Side-chain substitutions in a minibinder against a CENP-V/GFA domain protein

The target is a CENP-V/GFA domain-containing protein, possibly just one domain of it. Its site combines largely hydrophobic strand residues with surrounding loops, including a long stretch near the C-terminus. Every structure and binding effect described here is inferred by computation, not observed.

Target sequence: MKVPFSGGCACGSIRYACSSEPLAMLNCHCRDCQQSSGAPFASGVVVPRASVDVTGSPQEYAVRVSSGLLVTRSFCAHCGSPLFTAGEARPDFMSIRFSSLDDSSGFRPALDIWTSSAPSWVCLDEALPHFAQSPSTQKQA

The starting binder, 78 residues in three helices: SDAAKLLAQVKATLMLAREANEIEDPGTRKENLRLLEKLFNRLARAFKRDLKKEPPAAARRLAAQYDDTERKFKAAIQ

Modelled complex:
């Protein structure tokens, strides 16, 4: 990904710029990611929250996951585009949805997480590590 | 640069390995550390490939950071 990179929602009401190199590029197969993306998984990049400058006012929806912590998804209320996910487990970080990037040509996912929830018809790249849940102690729904 | 982008992900993988050592279930801890090593090795190969494209001074700085990170990562997954 070329830094700085930018993106936004489909209607243009919400824009962002990110000044950090992505710390991770991944596919998440958890149920919340399936529901919020409308796809079998959500693709995105992990960045420090402080590196993202947002113009406009995304709407938020928070869910409490099995650990008792909140996971918040951010989206455009005008056009429905999903934009960000952030969790209390990693308060200094956020995920930017792949679908919101202006230029996605540099996106190269390196891991799959929550593959225990992946539908049996989804093909996974066997060259990537597949974490049944999360790679660490932090949990999500 | 491409190498610098990959180094950021390599360093994040070390952070994940340190966190994975706190997993209470031994079977899950061992499997996650094994998968993190697979991730680290994949990123490291890509990093070393792209490092060859860097100017010499930048390549030396990035290589030194990588070597430090690799040493710490190997210690974390033992």
């Amino acid at each position: 990904m070329k830094v700085p990179f930018s993106g936004g929602c489909a209607c243009g009401s919400i824009r962002y710029a990110c000044s950090s190199e992505p710390l991770a590029m991944l596919n998440c197969h958890c149920r919340d990611c399936q529901q919020s993306s409308g796809a079998p998984f959500a693709s995105g990049v992990v960045v420090p929250r402080a590196s993202v400058d947002v113009t406009g006012s995304p709407q938020e929806y928070a869910v409490r996951v099995s650990s008792g912590l909140l996971v918040t998804r951010s989206f455009c209320a005008h056009c429905g585009s999903p934009l960000f996910t952030a969790g209390e487990a990693r308060p200094d970080f956020m995920s930017i949805r792949f679908s919101s990037l202006d230029d996605s040509s540099g996106f190269r996912p390196a891991l799959d997480i929550w593959t225990s929830s992946a539908p049996s018809w989804v093909c996974l790249d066997e060259a990537l590590p597949h974490f049944a849940q999360s790679p660490s102690t932090q949990k999500q729904a | 640069s491409d190498a610098a982008k990959l180094l950021a992900q390599v360093k994040a993988t070390l952070m994940l390995a340190r966190e994975a050592n706190e997993i209470e279930d031994p079977g899950t801890r061992k499997e996650n550390l094994r998968l993190l090593e697979k991730l680290f090795n994949r990123l490291a190969r890509a990093f070393k490939r792209d490092l060859k494209k860097e100017p010499p001074a930048a390549a030396r700085r990035l290589a030194a950071q990588y070597d430090d990170t690799e040493r710490k990562f190997k210690a974390a997954i033992q």

Binder helix 1 runs from target M1 past L23 to R90 and S136, while helix 2 follows the target loop from E126 to P135. Each candidate is compared with the reference, the best design so far, initially this starting binder. Substitutions always belong to the binder, and target residues are marked as such.

K5M replaces a helix 1 lysine that hydrogen-bonds to the backbone of target M1 and rests against M1 and E21. It is expected to help greatly and becomes the reference. The methionine contacts target M1, P22 and M25, and binder Q9 picks up target A24. This nonpolar patch probably suits an uncharged chain better.

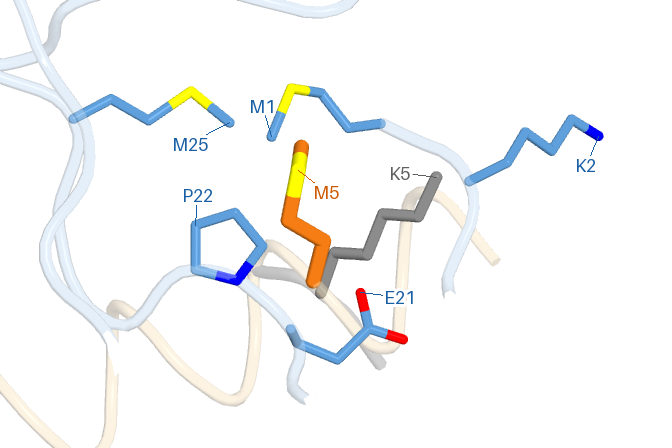
K5M beside target M1, E21, P22 and M25, with the old side chain gray, the new one orange and target residues blue. Here and below, any dashes link polar atoms that lie close in one sampled model; a bond that most other predictions lack is treated as absent in the text.

L39V shortens a helix 2 leucine seated against target A110, L111 and P129. This is expected to hurt badly. No reliable binding arrangement emerges; valine may be too short to reach those partners, and it favors helices less.

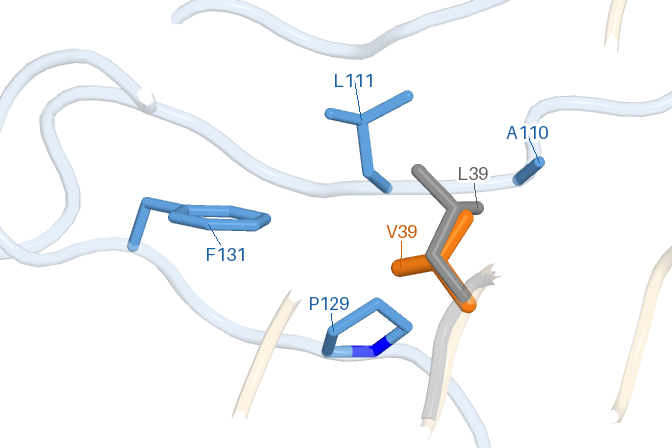
L39V overlaid near target A110, L111, P129 and F131.

A4P alters an alanine, early in helix 1, that only grazes target E21. The substitution is expected to help, and it joins the reference. Proline grazes the same residue, but binder D2 gains a hydrogen bond to the backbone of target M1. The rigid ring perhaps helps position the binder's N-terminus.

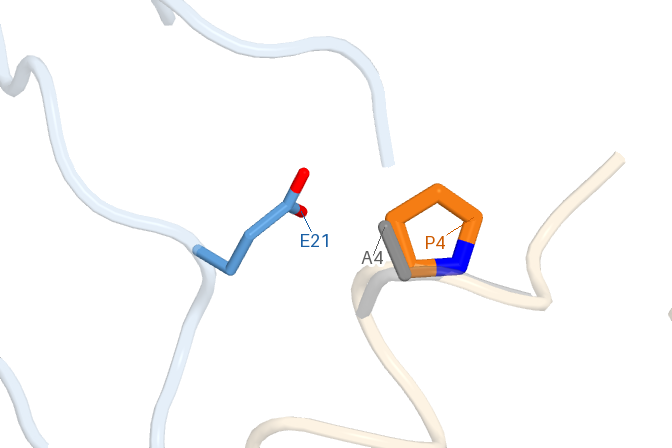
A4P beside target E21.

E19R reverses the charge of a helix 1 glutamate that forms a salt bridge with target R90 and touches S136. It should hurt predicted binding considerably. The binder docks differently, its arginine engaging target E21, P22 and L23. Repulsion from target R90 plausibly disfavors the original placement.

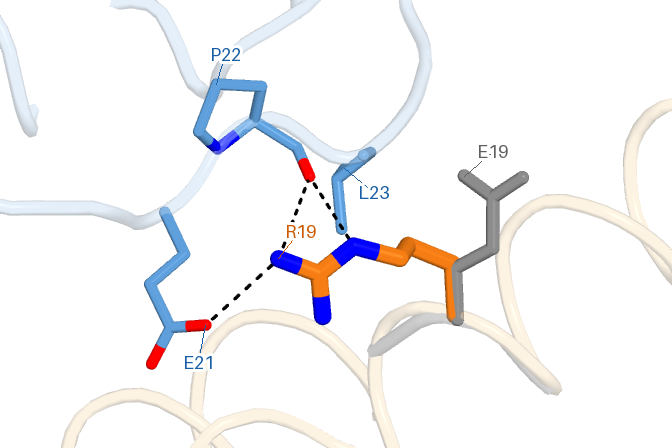
E19R in an overlay with target E21, P22 and L23.

Q9F/A20N/E22L changes helix 1, where Q9 lies against target L23 and A24, A20 brushes target P135, and E22 hydrogen-bonds to target Q138. Together they are expected to hurt severely. The binder cannot be placed with confidence, and no single substitution can be blamed.

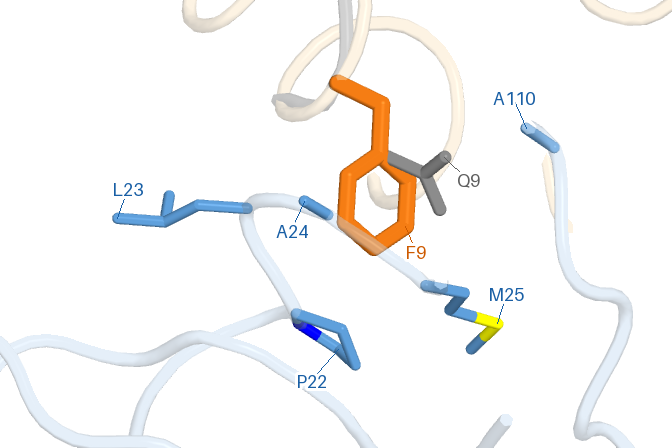
Q9F overlaid near target P22, L23, A24 and M25.

T28Q lengthens a helix 2 residue with no consistent target contact. Predicted binding stays about level, so the reference stands. Glutamine finds no partner either, and binder N32 loses a contact with target F131 at no apparent cost.

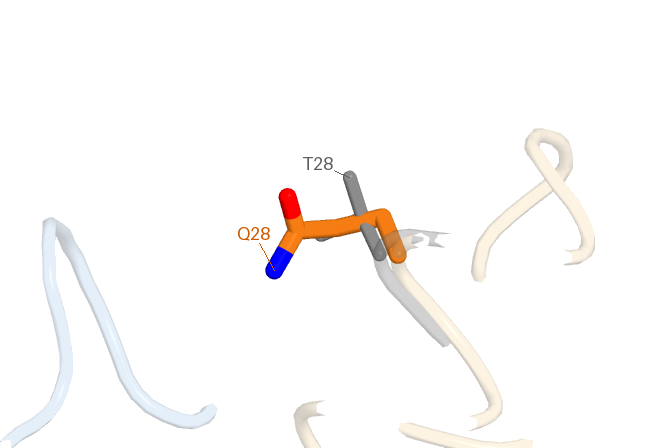
T28Q, with no target residue near enough to draw.

In L6Y/A12F/R42N, helix 1 residue L6 has no stable partner, A12 touches target L23, and R42 on helix 2 contacts target A127 and L128, hydrogen-bonding to the former's backbone. This candidate is expected to help and becomes the reference. F12 spreads across target L23, A24, V46 and F93, Y6 skims target R108, and N42 keeps just the hydrogen bond. Binder K38 gains target L128, while binder N32 loses target F131. Filling the hydrophobic patch with phenylalanine is an attractive explanation, but its contribution is not isolated.

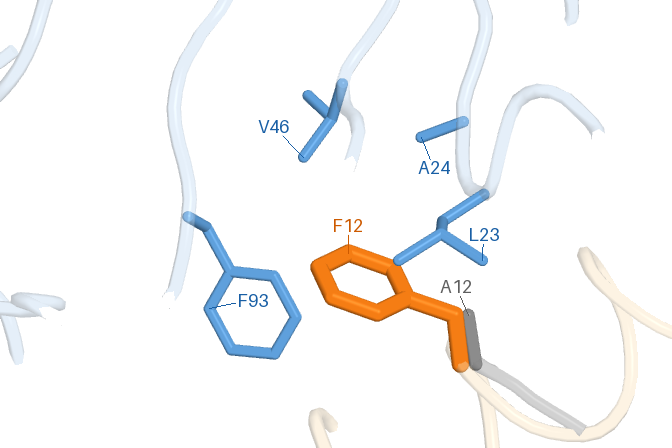
A12F among target L23, A24, V46 and F93.

K38Q removes a helix 2 lysine that hydrogen-bonds to the backbone of target E126 and lies along L128 and P129. It is expected neither to help nor to hurt, and is not kept. Glutamine retains only target P129, suggesting that the other contacts add little.

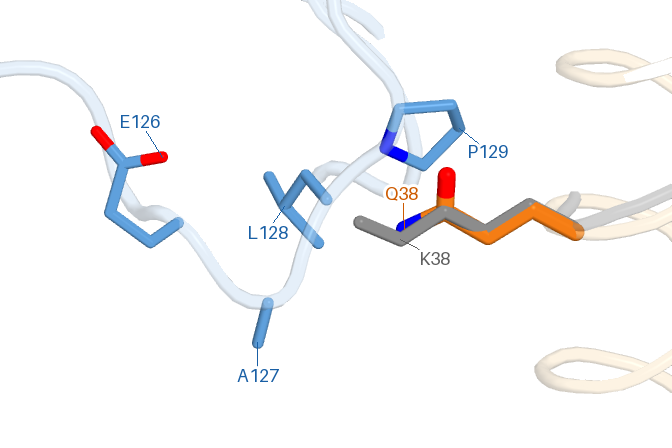
K38Q beside target E126, A127, L128 and P129.

P4Y puts an aromatic ring where proline grazes target E21. Little change is expected, and proline stays. Tyrosine makes fuller contact with that glutamate, which seems to bring no net advantage.

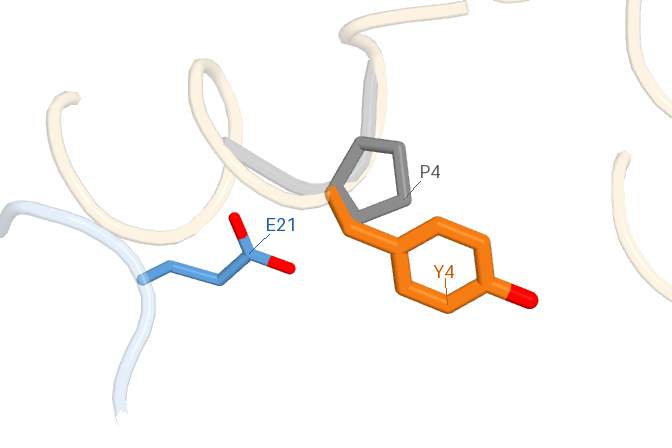
P4Y next to target E21.

V10I/R18Q/D68E changes two helix 1 residues and one in helix 3, none in regular contact with the target. The computed effect is neutral, leaving the reference unchanged. The new side chains also stay clear, though binder E19 loses its hydrogen bond to target S136.

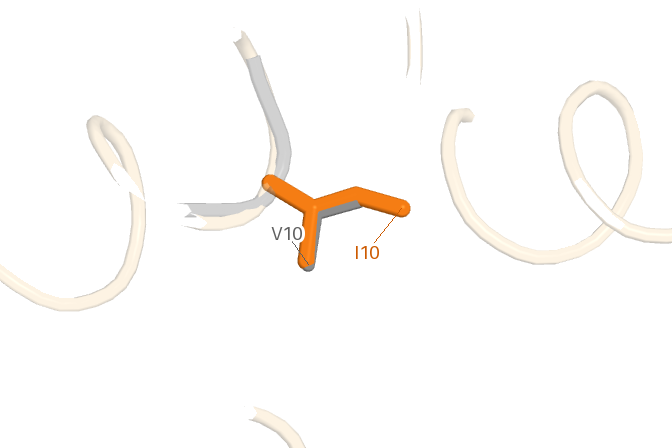
V10I, with no target residue within drawing range.

P4H/M5W/Q9L replaces the proline near target E21, the methionine on target P22 and M25, and the glutamine on target L23 and A24. The combination is expected to hurt greatly, and it yields no dependable model of the complex. Tryptophan might crowd the patch, but either accompanying change could be responsible.

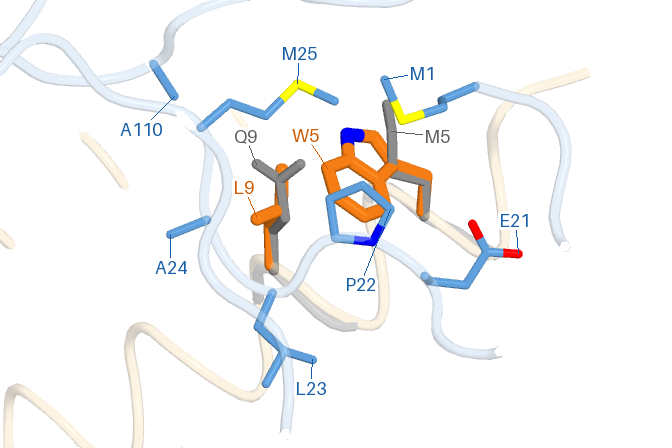
M5W and Q9L overlaid near target M1, P22, L23, A24 and M25.

F12S/A20I/L39P alters the phenylalanine covering target L23, A24, V46 and F93, the alanine brushing target P135 and S136, and the leucine on target A110, L111 and P129. Predicted binding is badly hurt. The binder shifts, leaving S12 faintly touching target R90 and S134, I20 near target L23, and P39 against target R90. Losing two large hydrophobic groups and putting proline inside helix 2 could each contribute.

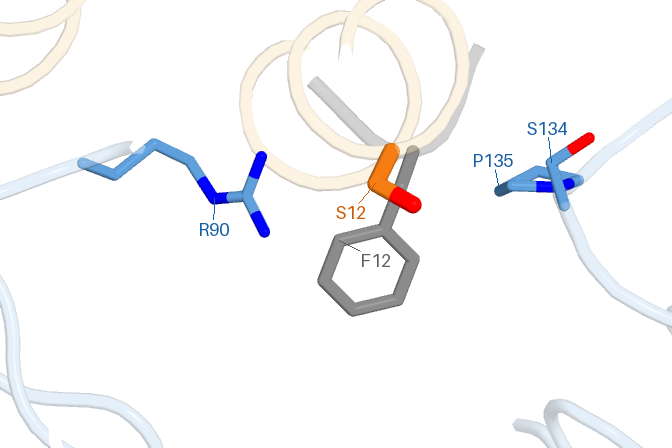
F12S in an overlay with target R90, S134 and P135.

L16K introduces a charge where a helix 1 leucine rests on target P135. This is expected to hurt a great deal. In the altered docking, lysine only skims target L23. A charged tip is probably a poor match for the proline ring, especially with target R90 nearby.

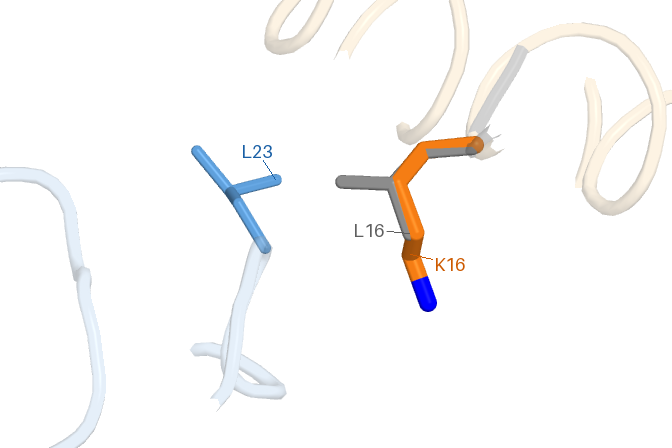
L16K in an overlay with target L23.

E19D shortens the glutamate that pairs with target R90 and both touches and hydrogen-bonds to S136. No appreciable effect is expected, and glutamate remains. Aspartate keeps only the salt bridge. Taken with E19R, this suggests that charge matters more here than length.

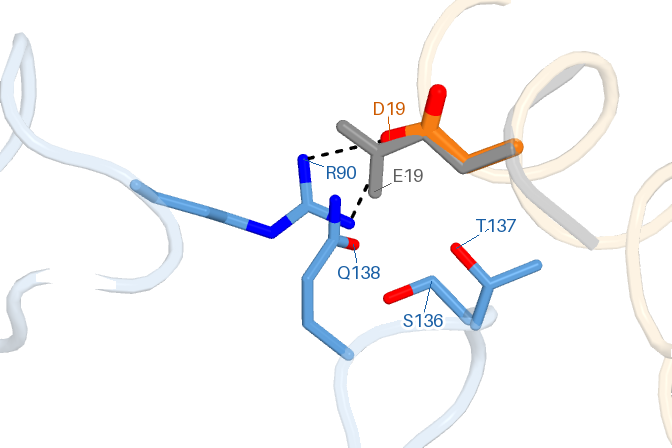
E19D near target R90, S136, T137 and Q138.

E22D/E37D/E70R changes one glutamate per helix, none with a persistent partner in the current reference. The candidate is predicted to bind about as well and is set aside. D22 just reaches target T137 and the other two remain free, as befits peripheral positions.

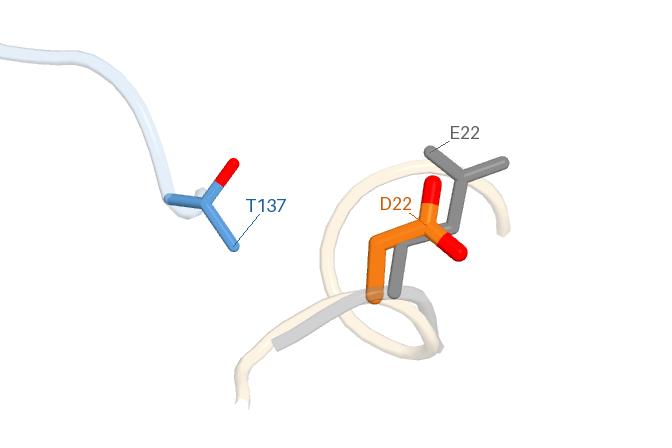
E22D beside target T137.

L16M exchanges the leucine on target P135 for methionine. Expected binding holds steady, so leucine stays. Methionine preserves the contact, and the contrast with lysine points to a need for nonpolar character more than an exact shape.

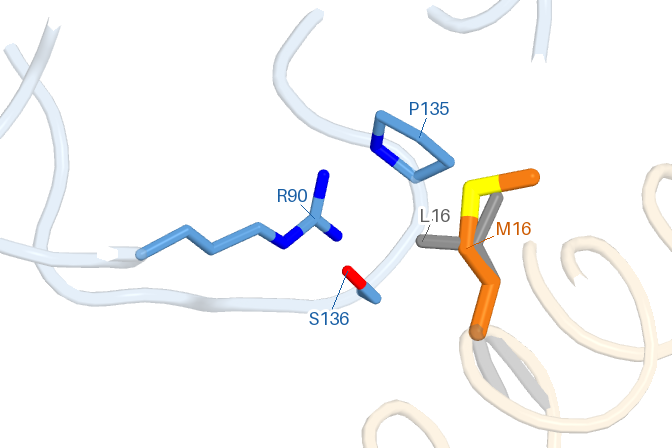
L16M near target R90, P135 and S136.

M15F/A63S/A64R replaces a helix 1 methionine touching target F93 and two helix 3 alanines off the interface. The set is expected to make little difference and is not carried forward. F15 meets the same target ring, while S63 and R64 find no partner. Binder A8 gains target E21 and binder N32 gains target F131, without evident benefit.

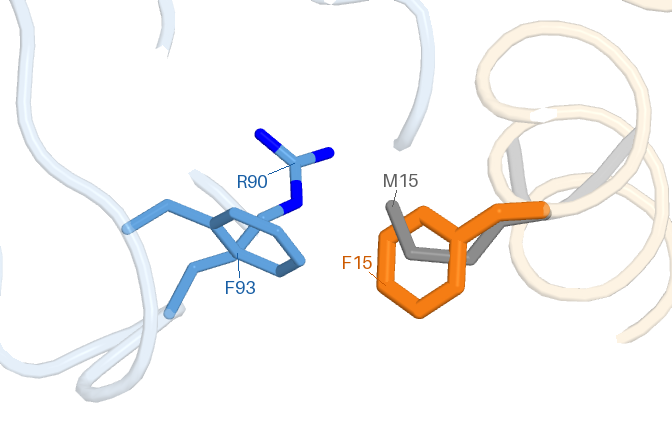
M15F beside target R90 and F93.

N32R replaces a helix 2 asparagine that hydrogen-bonds to the backbone of target S134. It is expected to hurt sharply. The binder repositions, with arginine forming a salt bridge to target E21, bonding to the P22 backbone and touching L23. The long, charged chain presumably fits poorly where the compact amide sat.

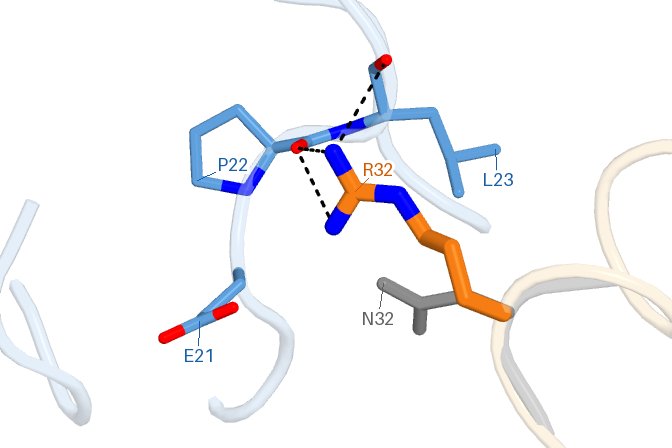
N32R in an overlay with target E21, P22 and L23.

L35Q puts a polar residue in place of a helix 2 leucine lying on target P129 and F131. The prediction is essentially unchanged, and so is the reference. Glutamine keeps both contacts and adds target H130, including a backbone hydrogen bond. Binder N32 gains target F131, while binder K38 loses target L128. The new bond may offset the reduced hydrophobicity.

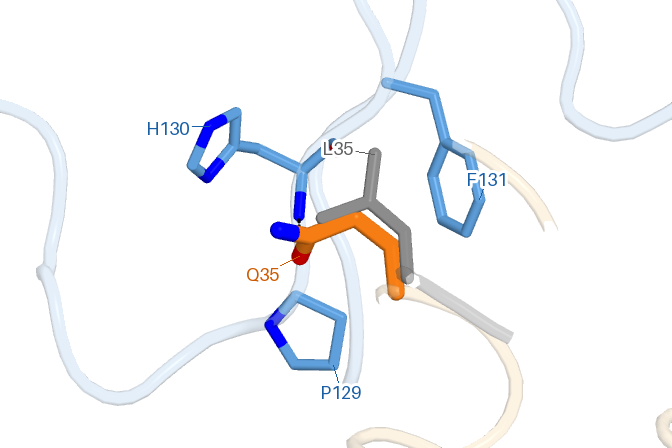
L35Q beside target P129, H130 and F131.

The best design overall carries A4P/K5M/L6Y/A12F/R42N. Together these are expected to help greatly relative to the start, and the interface is modelled with confidence.

Final sequence: SDAPMYLAQVKFTLMLAREANEIEDPGTRKENLRLLEKLFNNLARAFKRDLKKEPPAAARRLAAQYDDTERKFKAAIQ

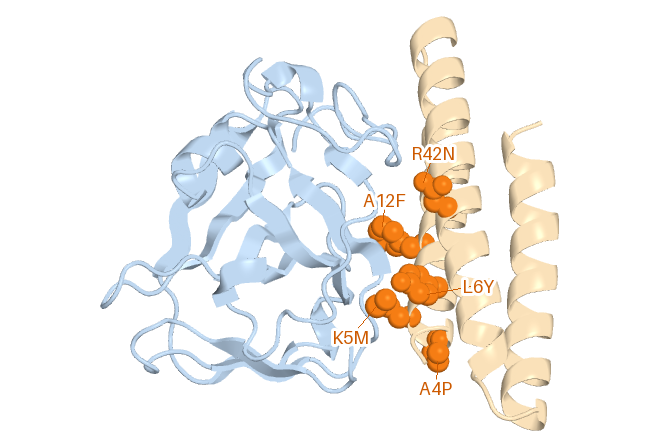
The final complex, with the target pale blue, the binder pale orange and side chains that differ from the start as orange spheres.

The predictions favor a binder with a hydrophobic face on helix 1: methionine at 5 against target P22 and M25, phenylalanine at 12 over target L23, A24, V46 and F93, and leucine or methionine at 16 on target P135. The evidence for position 12 comes only from combined substitutions. Helix 2 is best served by leucine at 39, reaching target A110, L111 and P129. Around this core, the models prefer an acid at 19 facing target R90, asparagine at 32 for the target S134 backbone, and proline or tyrosine at 4.

Binder positions 35 and 38 accept glutamine, 15 accepts phenylalanine, and the changes confined to positions off the interface matter little. The predictions argue against a positive charge at 5, 16, 19 or 32, and against shortening the leucine at 39 to valine.